Minibinder mutation trials against a Corynebacterium DUF3817 domain-containing protein

Target sequence: MTQPQPIKVHPERQRRVRIALNFFSVTAWATGVMLLALCTRMVFDYLTPVEIPQWAEYIGRVHGWVYMVFVISSFMLGLRARWEPKVWVITALCGVVPFLSFYVEKKRREEVVKRFQLDSMPA

Starting binder sequence: PSAEEMREEVRKISKIVAEIVGKVADYVLKENGDNPFVVELVGHVVGDVTTMLTLMQIAVDLDQ

Predicted structure:
Amino acid sequence: MTQPQPIKVHPERQRRVRIALNFFSVTAWATGVMLLALCTRMVFDYLTPVEIPQWAEYIGRVHGWVYMVFVISSFMLGLRARWEPKVWVITALCGVVPFLSFYVEKKRREEVVKRFQLDSMPA
Amino acid sequence: PSAEEMREEVRKISKIVAEIVGKVADYVLKENGDNPFVVELVGHVVGDVTTMLTLMQIAVDLDQ
């Protein structure tokens, strides 16, 4: 059975780019969720009389670790997608702002899928 | 671009980002430095940017 071949991109490179994109997407979502959790903790801690649990104080540490992984993932994707350093910096900076990380993930995902023809790969 | 050119571009961008973030943080803290919510918020933003800049420099150094 003959499978269609991508005309302009080698299938092995398409697979590696897809893996890097999925890792980036997961860490971008994890970063965004942790930012929302951090913001929620800060609102309750500083703006209400509610006493937060001791374990909630670790949210900031977990956020920092998740953000670090996100930056690494954006670098790995950027190498495979041949991003200019400016694109990489902007992408990583957007991970500092709640909700913006979800938007940027969507934009970068759409760009990479189109550029490397990932939607033409067999499922 | 050569590895040296990419390294120089990353260094230039990192310096600009650090300067902008530092100036914004100083301005916000000057106007709101007695608000512990704002102080912690600025701390997290600066910490994240510092992490980003550090990792970017390490990545460029390893790509040599």

All structures and binding outcomes here were computed, so experiments might show something different.

Trial 1. With Leu41Tyr installed, the binder was predicted to be equivalent to the starting design, which served as the template. Binder Leu41 had only grazed target Met42, whereas the tyrosine hydrogen-bonded to the backbone of target Val96. Binder His44 also reached target Gly60, but binder Asp48 and Thr51 stopped packing against target His63 and Tyr67, respectively. Gains and losses may have cancelled, and the template was unchanged.

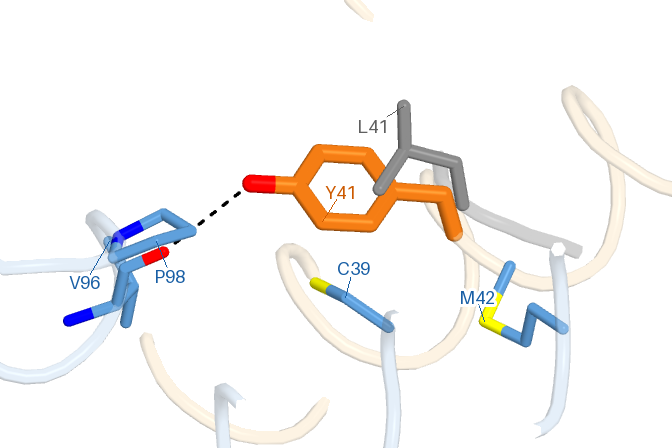
Leu41Tyr, with the old side chain in gray, the new one in orange, and target Cys39, Met42, Val96 and Pro98 in blue. Dashes in these pictures mark polar contacts in a single prediction; some don't hold up in repeat predictions, and the text doesn't count them.

Trial 2. Predicted binding for the variant with Phe37Val and Met52Gln was weaker than for the template. On the binder's second helix, Phe37 had rested against target Met42 and Tyr46, and Met52 against target Tyr67, Val71, Ala92 and Leu93. The variant could not be placed reliably, so its contacts were unknown. Shrinking an aromatic residue and putting an amide in a largely nonpolar patch could each have hurt. Neither mutation was kept.

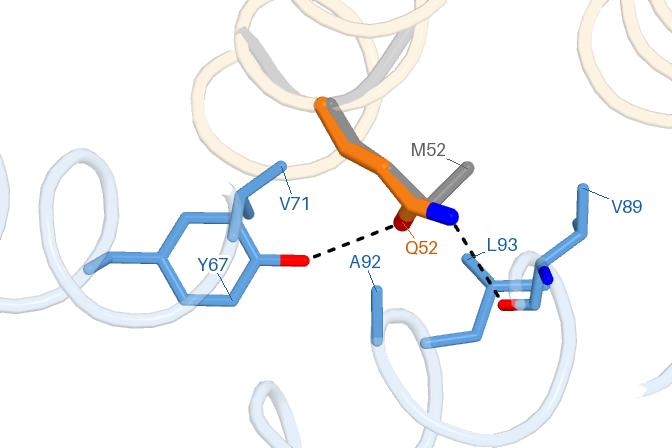
Met52Gln with target Tyr67, Val71, Val89, Ala92 and Leu93.

Trial 3. In the prediction, Glu40Pro made binding far weaker. Binder Glu40 had formed a salt bridge with target Arg41, hydrogen-bonded to target Tyr46, and lain against that ring and target Met42. No trustworthy binding arrangement emerged for the variant. Proline removed the charge and probably also disturbed the second helix, as it lacks a backbone amide hydrogen. It was discarded.

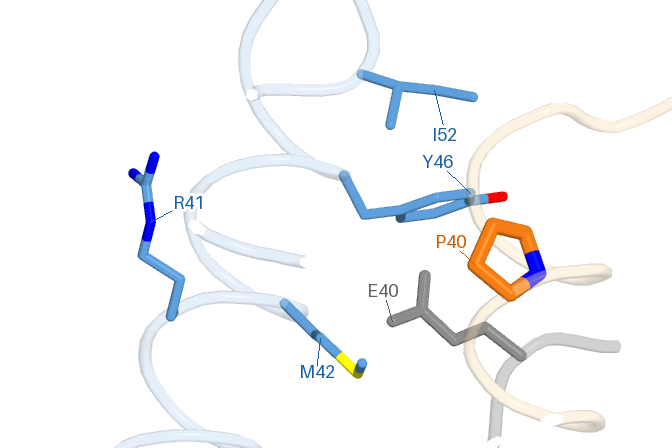
Glu40Pro with target Arg41, Met42, Tyr46 and Ile52.

Trial 4. Val10Phe with Ala59Ile had essentially no effect on predicted binding. Binder Val10 had packed against target Pro85, while the larger phenylalanine only brushed target Pro85, Trp88 and Val89. Binder Ile59 met target Phe75, as the alanine had. The added bulk apparently found no closer fit, and the template stood.

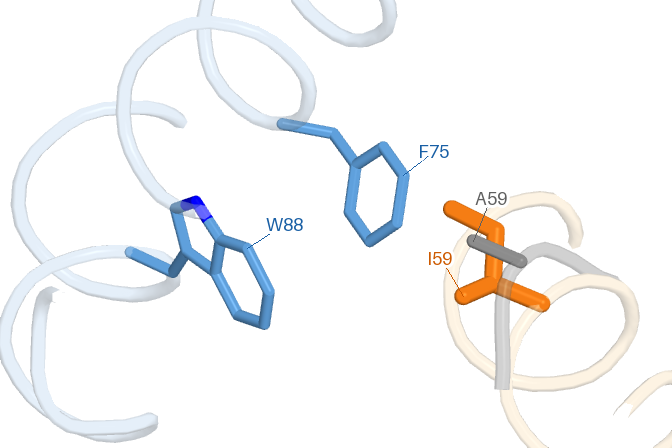
Ala59Ile with target Phe75 and Trp88.

Trial 5. With Glu40Trp and Asp48Leu installed, the binder was predicted to be far inferior, and its position on the target was uncertain. Both carboxylates had served polar partners: binder Glu40 paired with target Arg41 and Tyr46, and binder Asp48 hydrogen-bonded to target His63. Hydrophobic replacements presumably could not take over these roles, although their separate costs were unresolved. Both were dropped.

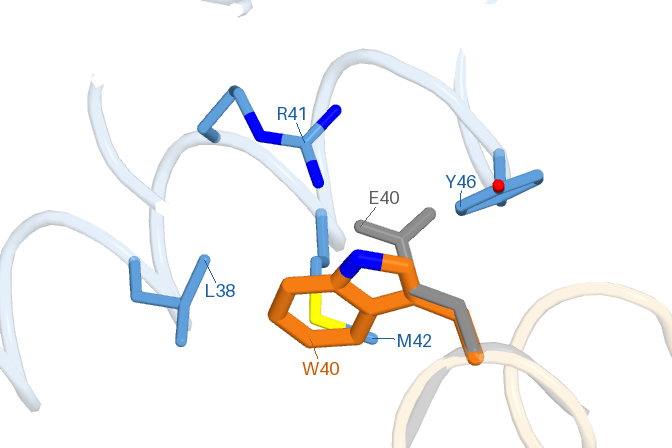
Glu40Trp, laid onto the template's pose, with target Leu38, Arg41, Met42 and Tyr46.

Trial 6. Computed binding strength for the variant with Thr51Val and Ala59Gly seemed level with the template. Binder Thr51 had contacted target Tyr67 and Met68, and valine retained only Met68. Binder Gly59 scarcely reached target Phe75, the alanine's partner, while binder Asp63 picked up target Leu79. Neither original side chain appeared essential, and the template remained.

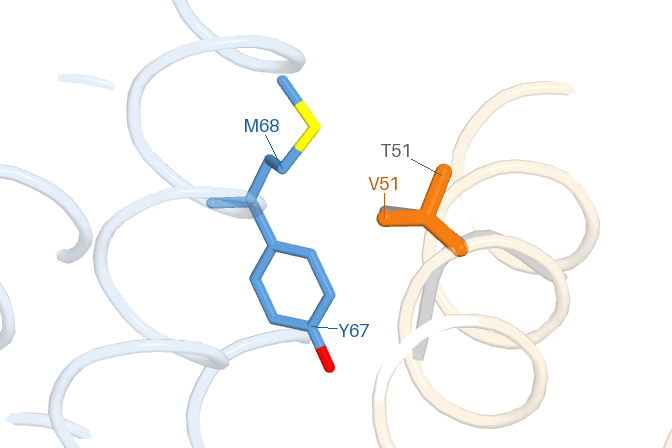
Thr51Val with target Tyr67 and Met68.

Trial 7. As modelled, Pro36Gly with Asp48Gly made binding weaker. Binder Pro36 had leaned on target Tyr46, and binder Asp48 had lain against target His63 and Tyr67, hydrogen-bonding to the histidine. The variant gave no dependable complex. Glycine offers no side chain for these contacts and may also have loosened the helix. The pair was rejected.

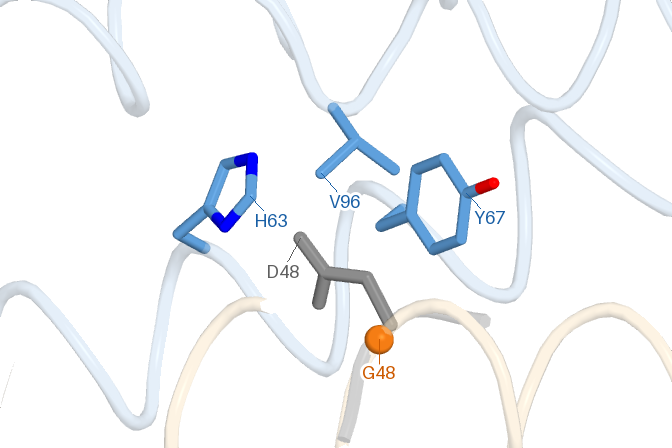
Asp48Gly with target His63, Tyr67 and Val96.

Trial 8. Glu40Gln with Asp48Ser was predicted to be strongly unfavorable. The new contacts could not be read because the placement was unreliable. Glutamine lacks the charge that binder Glu40 had offered target Arg41, and serine may have been too short to reach target His63 as binder Asp48 had. Polarity alone thus seemed insufficient at one or both sites, and neither mutation was retained.

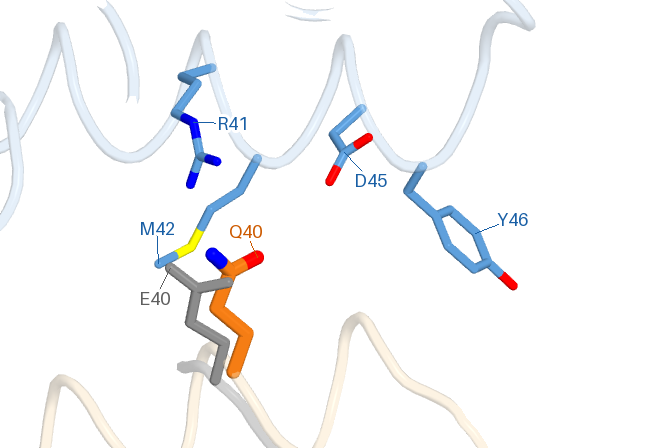
Glu40Gln with target Arg41, Met42, Asp45 and Tyr46.

Trial 9. With Thr51Gly installed, the modelled binder was equivalent to the template. The threonine's packing against target Tyr67 and Met68 dwindled to a glancing contact with Met68. Binder Val60 gained target Trp88, while binder Asp48 no longer packed against target His63. The threonine apparently contributed little on balance, and the template stayed as it was.

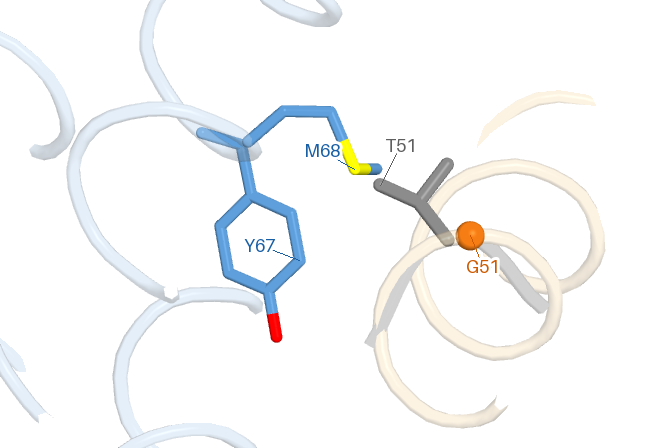
Thr51Gly with target Tyr67 and Met68.

Trial 10. Predicted binding strength for the variant with Glu9Ser and Pro36Leu was level with the template. Binder Ser9 still touched target Pro85, and binder Leu36 still touched target Tyr46. These contacts seemed to tolerate quite different side chains. Neither mutation was carried forward.

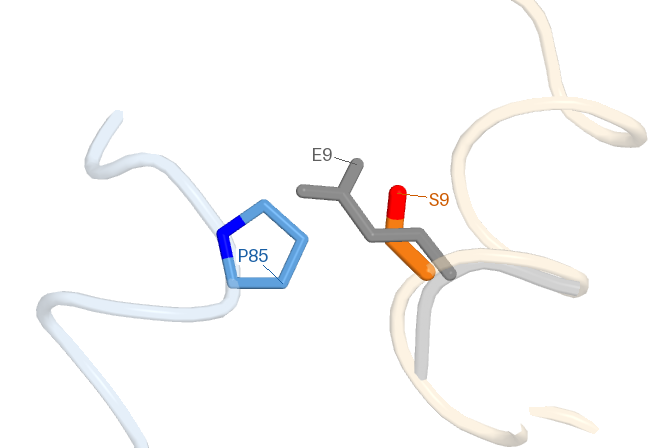
Glu9Ser with target Pro85.

Trial 11. In the prediction, Ile13Leu made binding stronger. This residue on the binder's first helix met target Pro85, Lys86 and Val89 both before and after. The new contacts arose nearby, where binder Met6 reached target Pro85 and binder Val10 reached target Trp88. Moving the side-chain branch away from the backbone may have let the helix settle more closely, and leucine also suits helices better. This variant became the template.

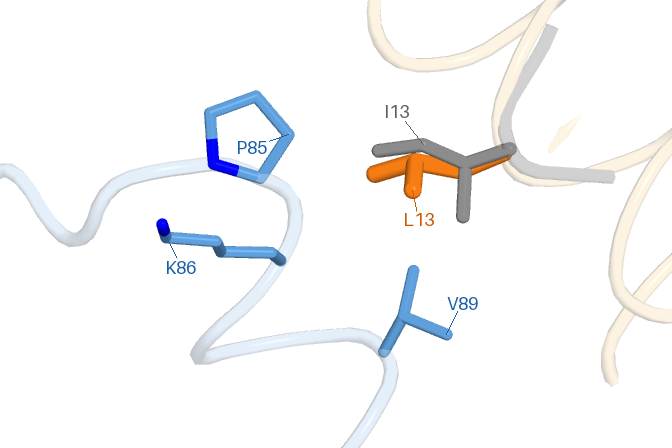
Ile13Leu with target Pro85, Lys86 and Val89.

Trial 12. Leu55Phe with Met56Ile was computed to be unfavorable. Binder Leu55 had contacted target Met68, Val71 and Ile72; phenylalanine gave up Met68 and added target Phe75 and Trp88. Binder Met56 had spanned target Trp88 and Val89, but isoleucine held only Trp88, which binder Val10 no longer reached. The stiffer, branched isoleucine may have fitted poorly, though this trial could not separate the mutations. Both were set aside.

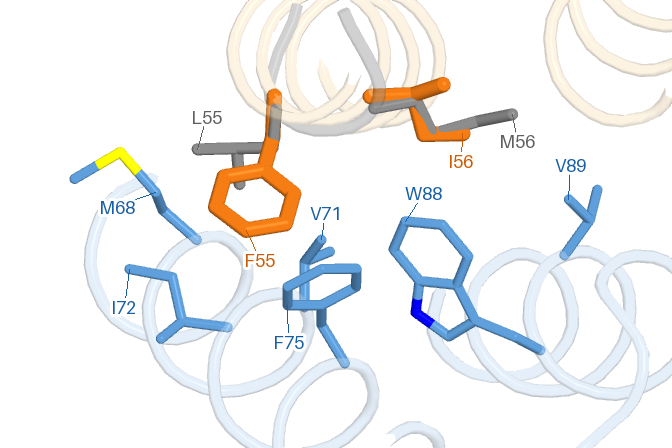
Leu55Phe and Met56Ile with target Met68, Val71, Ile72, Phe75, Trp88 and Val89.

Trial 13. With Met6Leu and Leu41Tyr installed, the binder was predicted to be superior. Binder Leu6 kept the methionine's contact with target Pro85. Where binder Leu41 had skimmed target Met42, tyrosine packed against target Cys39 and hydrogen-bonded to the backbone of target Val96. Binder Asp48 shifted its packing from target His63 to Val96, and binder Val10 and Leu13 lost target Trp88 and Val89, respectively. Leu41Tyr alone had been neutral in trial 1, so the gain could have come from Leu6, from the pair, or from the tyrosine acting alongside Leu13. Both mutations entered the template.

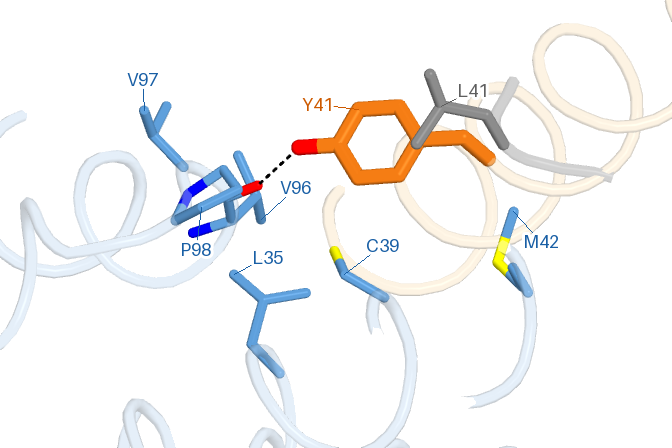
Leu41Tyr with target Leu35, Cys39, Met42, Val96, Val97 and Pro98.

Trial 14. Modelled binding strength for the variant with Glu19Lys and Leu53Val was lower than for the template. Neither binder position touched the target consistently, before or after. Binder Val10, Leu13 and Leu55 even regained target Trp88, Val89 and Met68, respectively, so the contacts did not explain the result. An effect on the binder's own fold was possible. The pair was dropped.

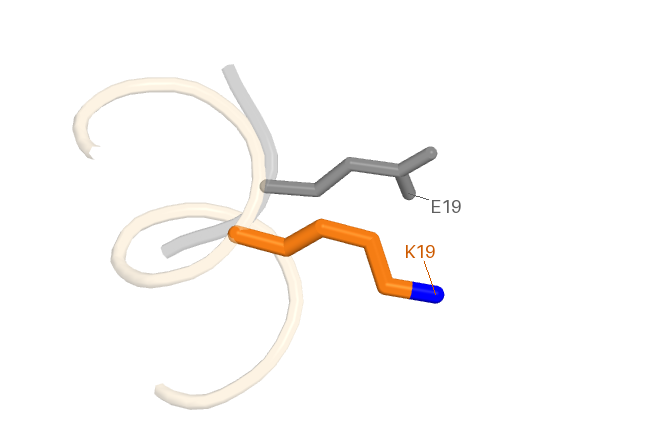
Glu19Lys, with no target residue close enough to draw.

Trial 15. In the prediction, Leu55Phe left binding about the same. The ring kept the leucine's contacts with target Val71 and Ile72 and added target Phe75 and Trp88, while binder Thr51 regained target Tyr67. This broader contact brought no clear benefit, and the template was unchanged. The result pointed to Met56Ile as the likelier liability in trial 12, although the templates differed.

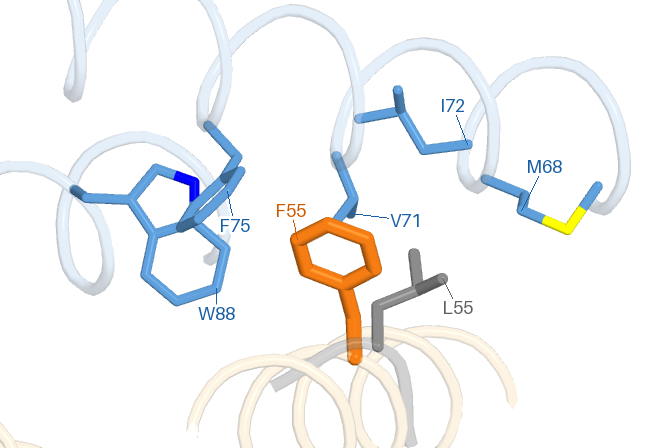
Leu55Phe with target Met68, Val71, Ile72, Phe75 and Trp88.

Trial 16. Thr51Gly with Leu55Phe was predicted to be favorable. Binder Phe55 again extended from target Val71 and Ile72 to Phe75 and Trp88, while binder Gly51 only grazed target Met68, against which the threonine had packed. Binder Leu13 recovered target Val89, and binder Tyr41 gained target Met42. Each mutation had been neutral alone, Leu55Phe on this template and Thr51Gly on the starting design. As they lay one helical turn apart, removing the threonine may have let the ring seat better among the target's aromatics. Both joined the template.

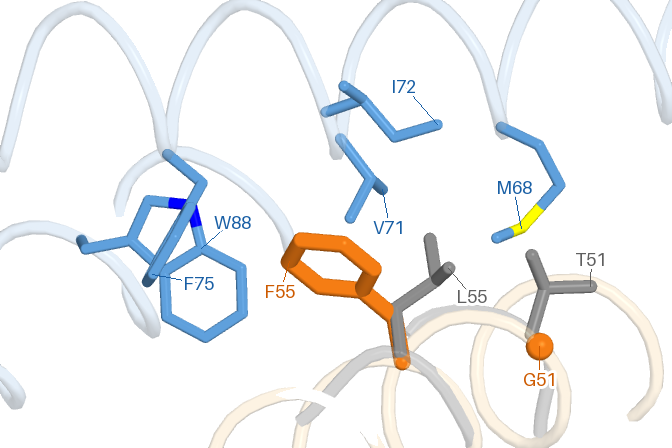
Leu55Phe and Thr51Gly with target Met68, Val71, Ile72, Phe75 and Trp88.

Trial 17. With Glu4Lys installed, the binder was predicted to be equivalent. Neither side chain at this position, early in the binder's first helix, made lasting contact with the target, which probably explained why reversing the charge mattered little. It was not adopted.

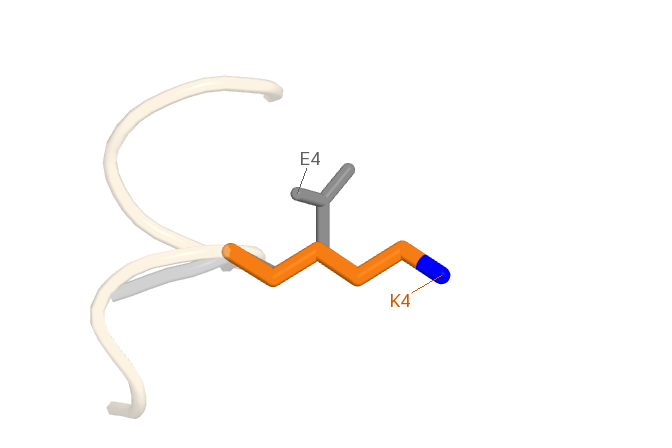
Glu4Lys, with no target residue close enough to draw.

Trial 18. Predicted binding strength for the Glu40Asp variant was lower than for the template. Aspartate preserved the salt bridge to target Arg41, the hydrogen bond to target Tyr46 and the packing against target Met42 and Tyr46. The only lost contact was between binder Met56 and target Val89. The contacts thus explained little, but the shorter side chain may have reached its partners with poorer geometry. Binder Glu40 was retained.

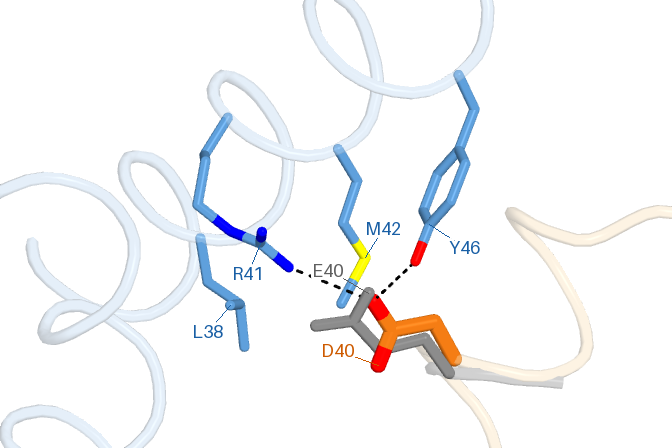
Glu40Asp with target Leu38, Arg41, Met42 and Tyr46.

The best design was the template from trial 16, carrying Met6Leu, Ile13Leu, Leu41Tyr, Thr51Gly and Leu55Phe. It was predicted to bind far better than the starting design, and its interface was modelled with confidence.

Final binder sequence: PSAEELREEVRKLSKIVAEIVGKVADYVLKENGDNPFVVEYVGHVVGDVTGMLTFMQIAVDLDQ

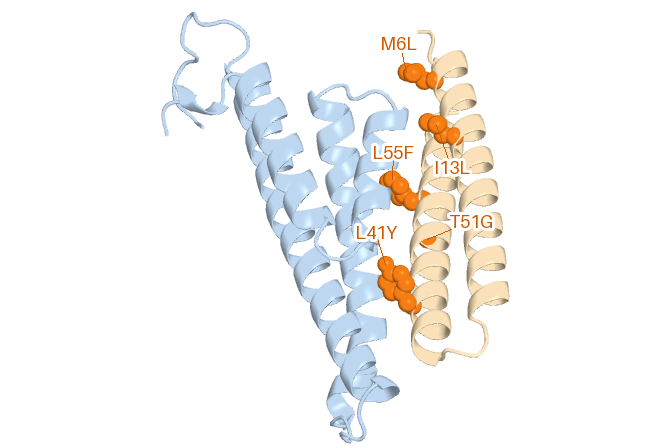
The whole final complex, with the target in pale blue, the binder in pale orange, and side chains that differ from the start as orange spheres.

The predictions favored a mostly hydrophobic binder face with specific polar anchors on the second helix. The clearest preference was for glutamate at binder position 40, facing target Arg41 and Tyr46, where even aspartate fell short. Binder Asp48, hydrogen-bonded to target His63 in the final model, also seemed worth keeping, although it was only ever replaced alongside another residue. The same caution applied to the large nonpolar binder residues Phe37, against target Met42, Val43 and Tyr46; Met52, against target Val71, Ala92 and Leu93; and Met56, against target Trp88 and Val89.

Around that core, the predictions favored leucine at binder position 13, over target Pro85, Lys86 and Val89. The other gains came in pairs: binder Tyr41, bonded to the backbone of target Val96, together with binder Leu6; and binder Phe55, beside target Phe75 and Trp88, together with binder Gly51. Binder positions 4, 9, 10 and 59 tolerated the substitutions tried. The predictions argued against shortening or neutralizing binder Glu40 and, less directly, against removing binder Asp48 or trading the large nonpolar side chains for shorter or polar ones. Mutations away from the interface also called for care, since Glu19Lys with Leu53Val weakened predicted binding without any steady target contact.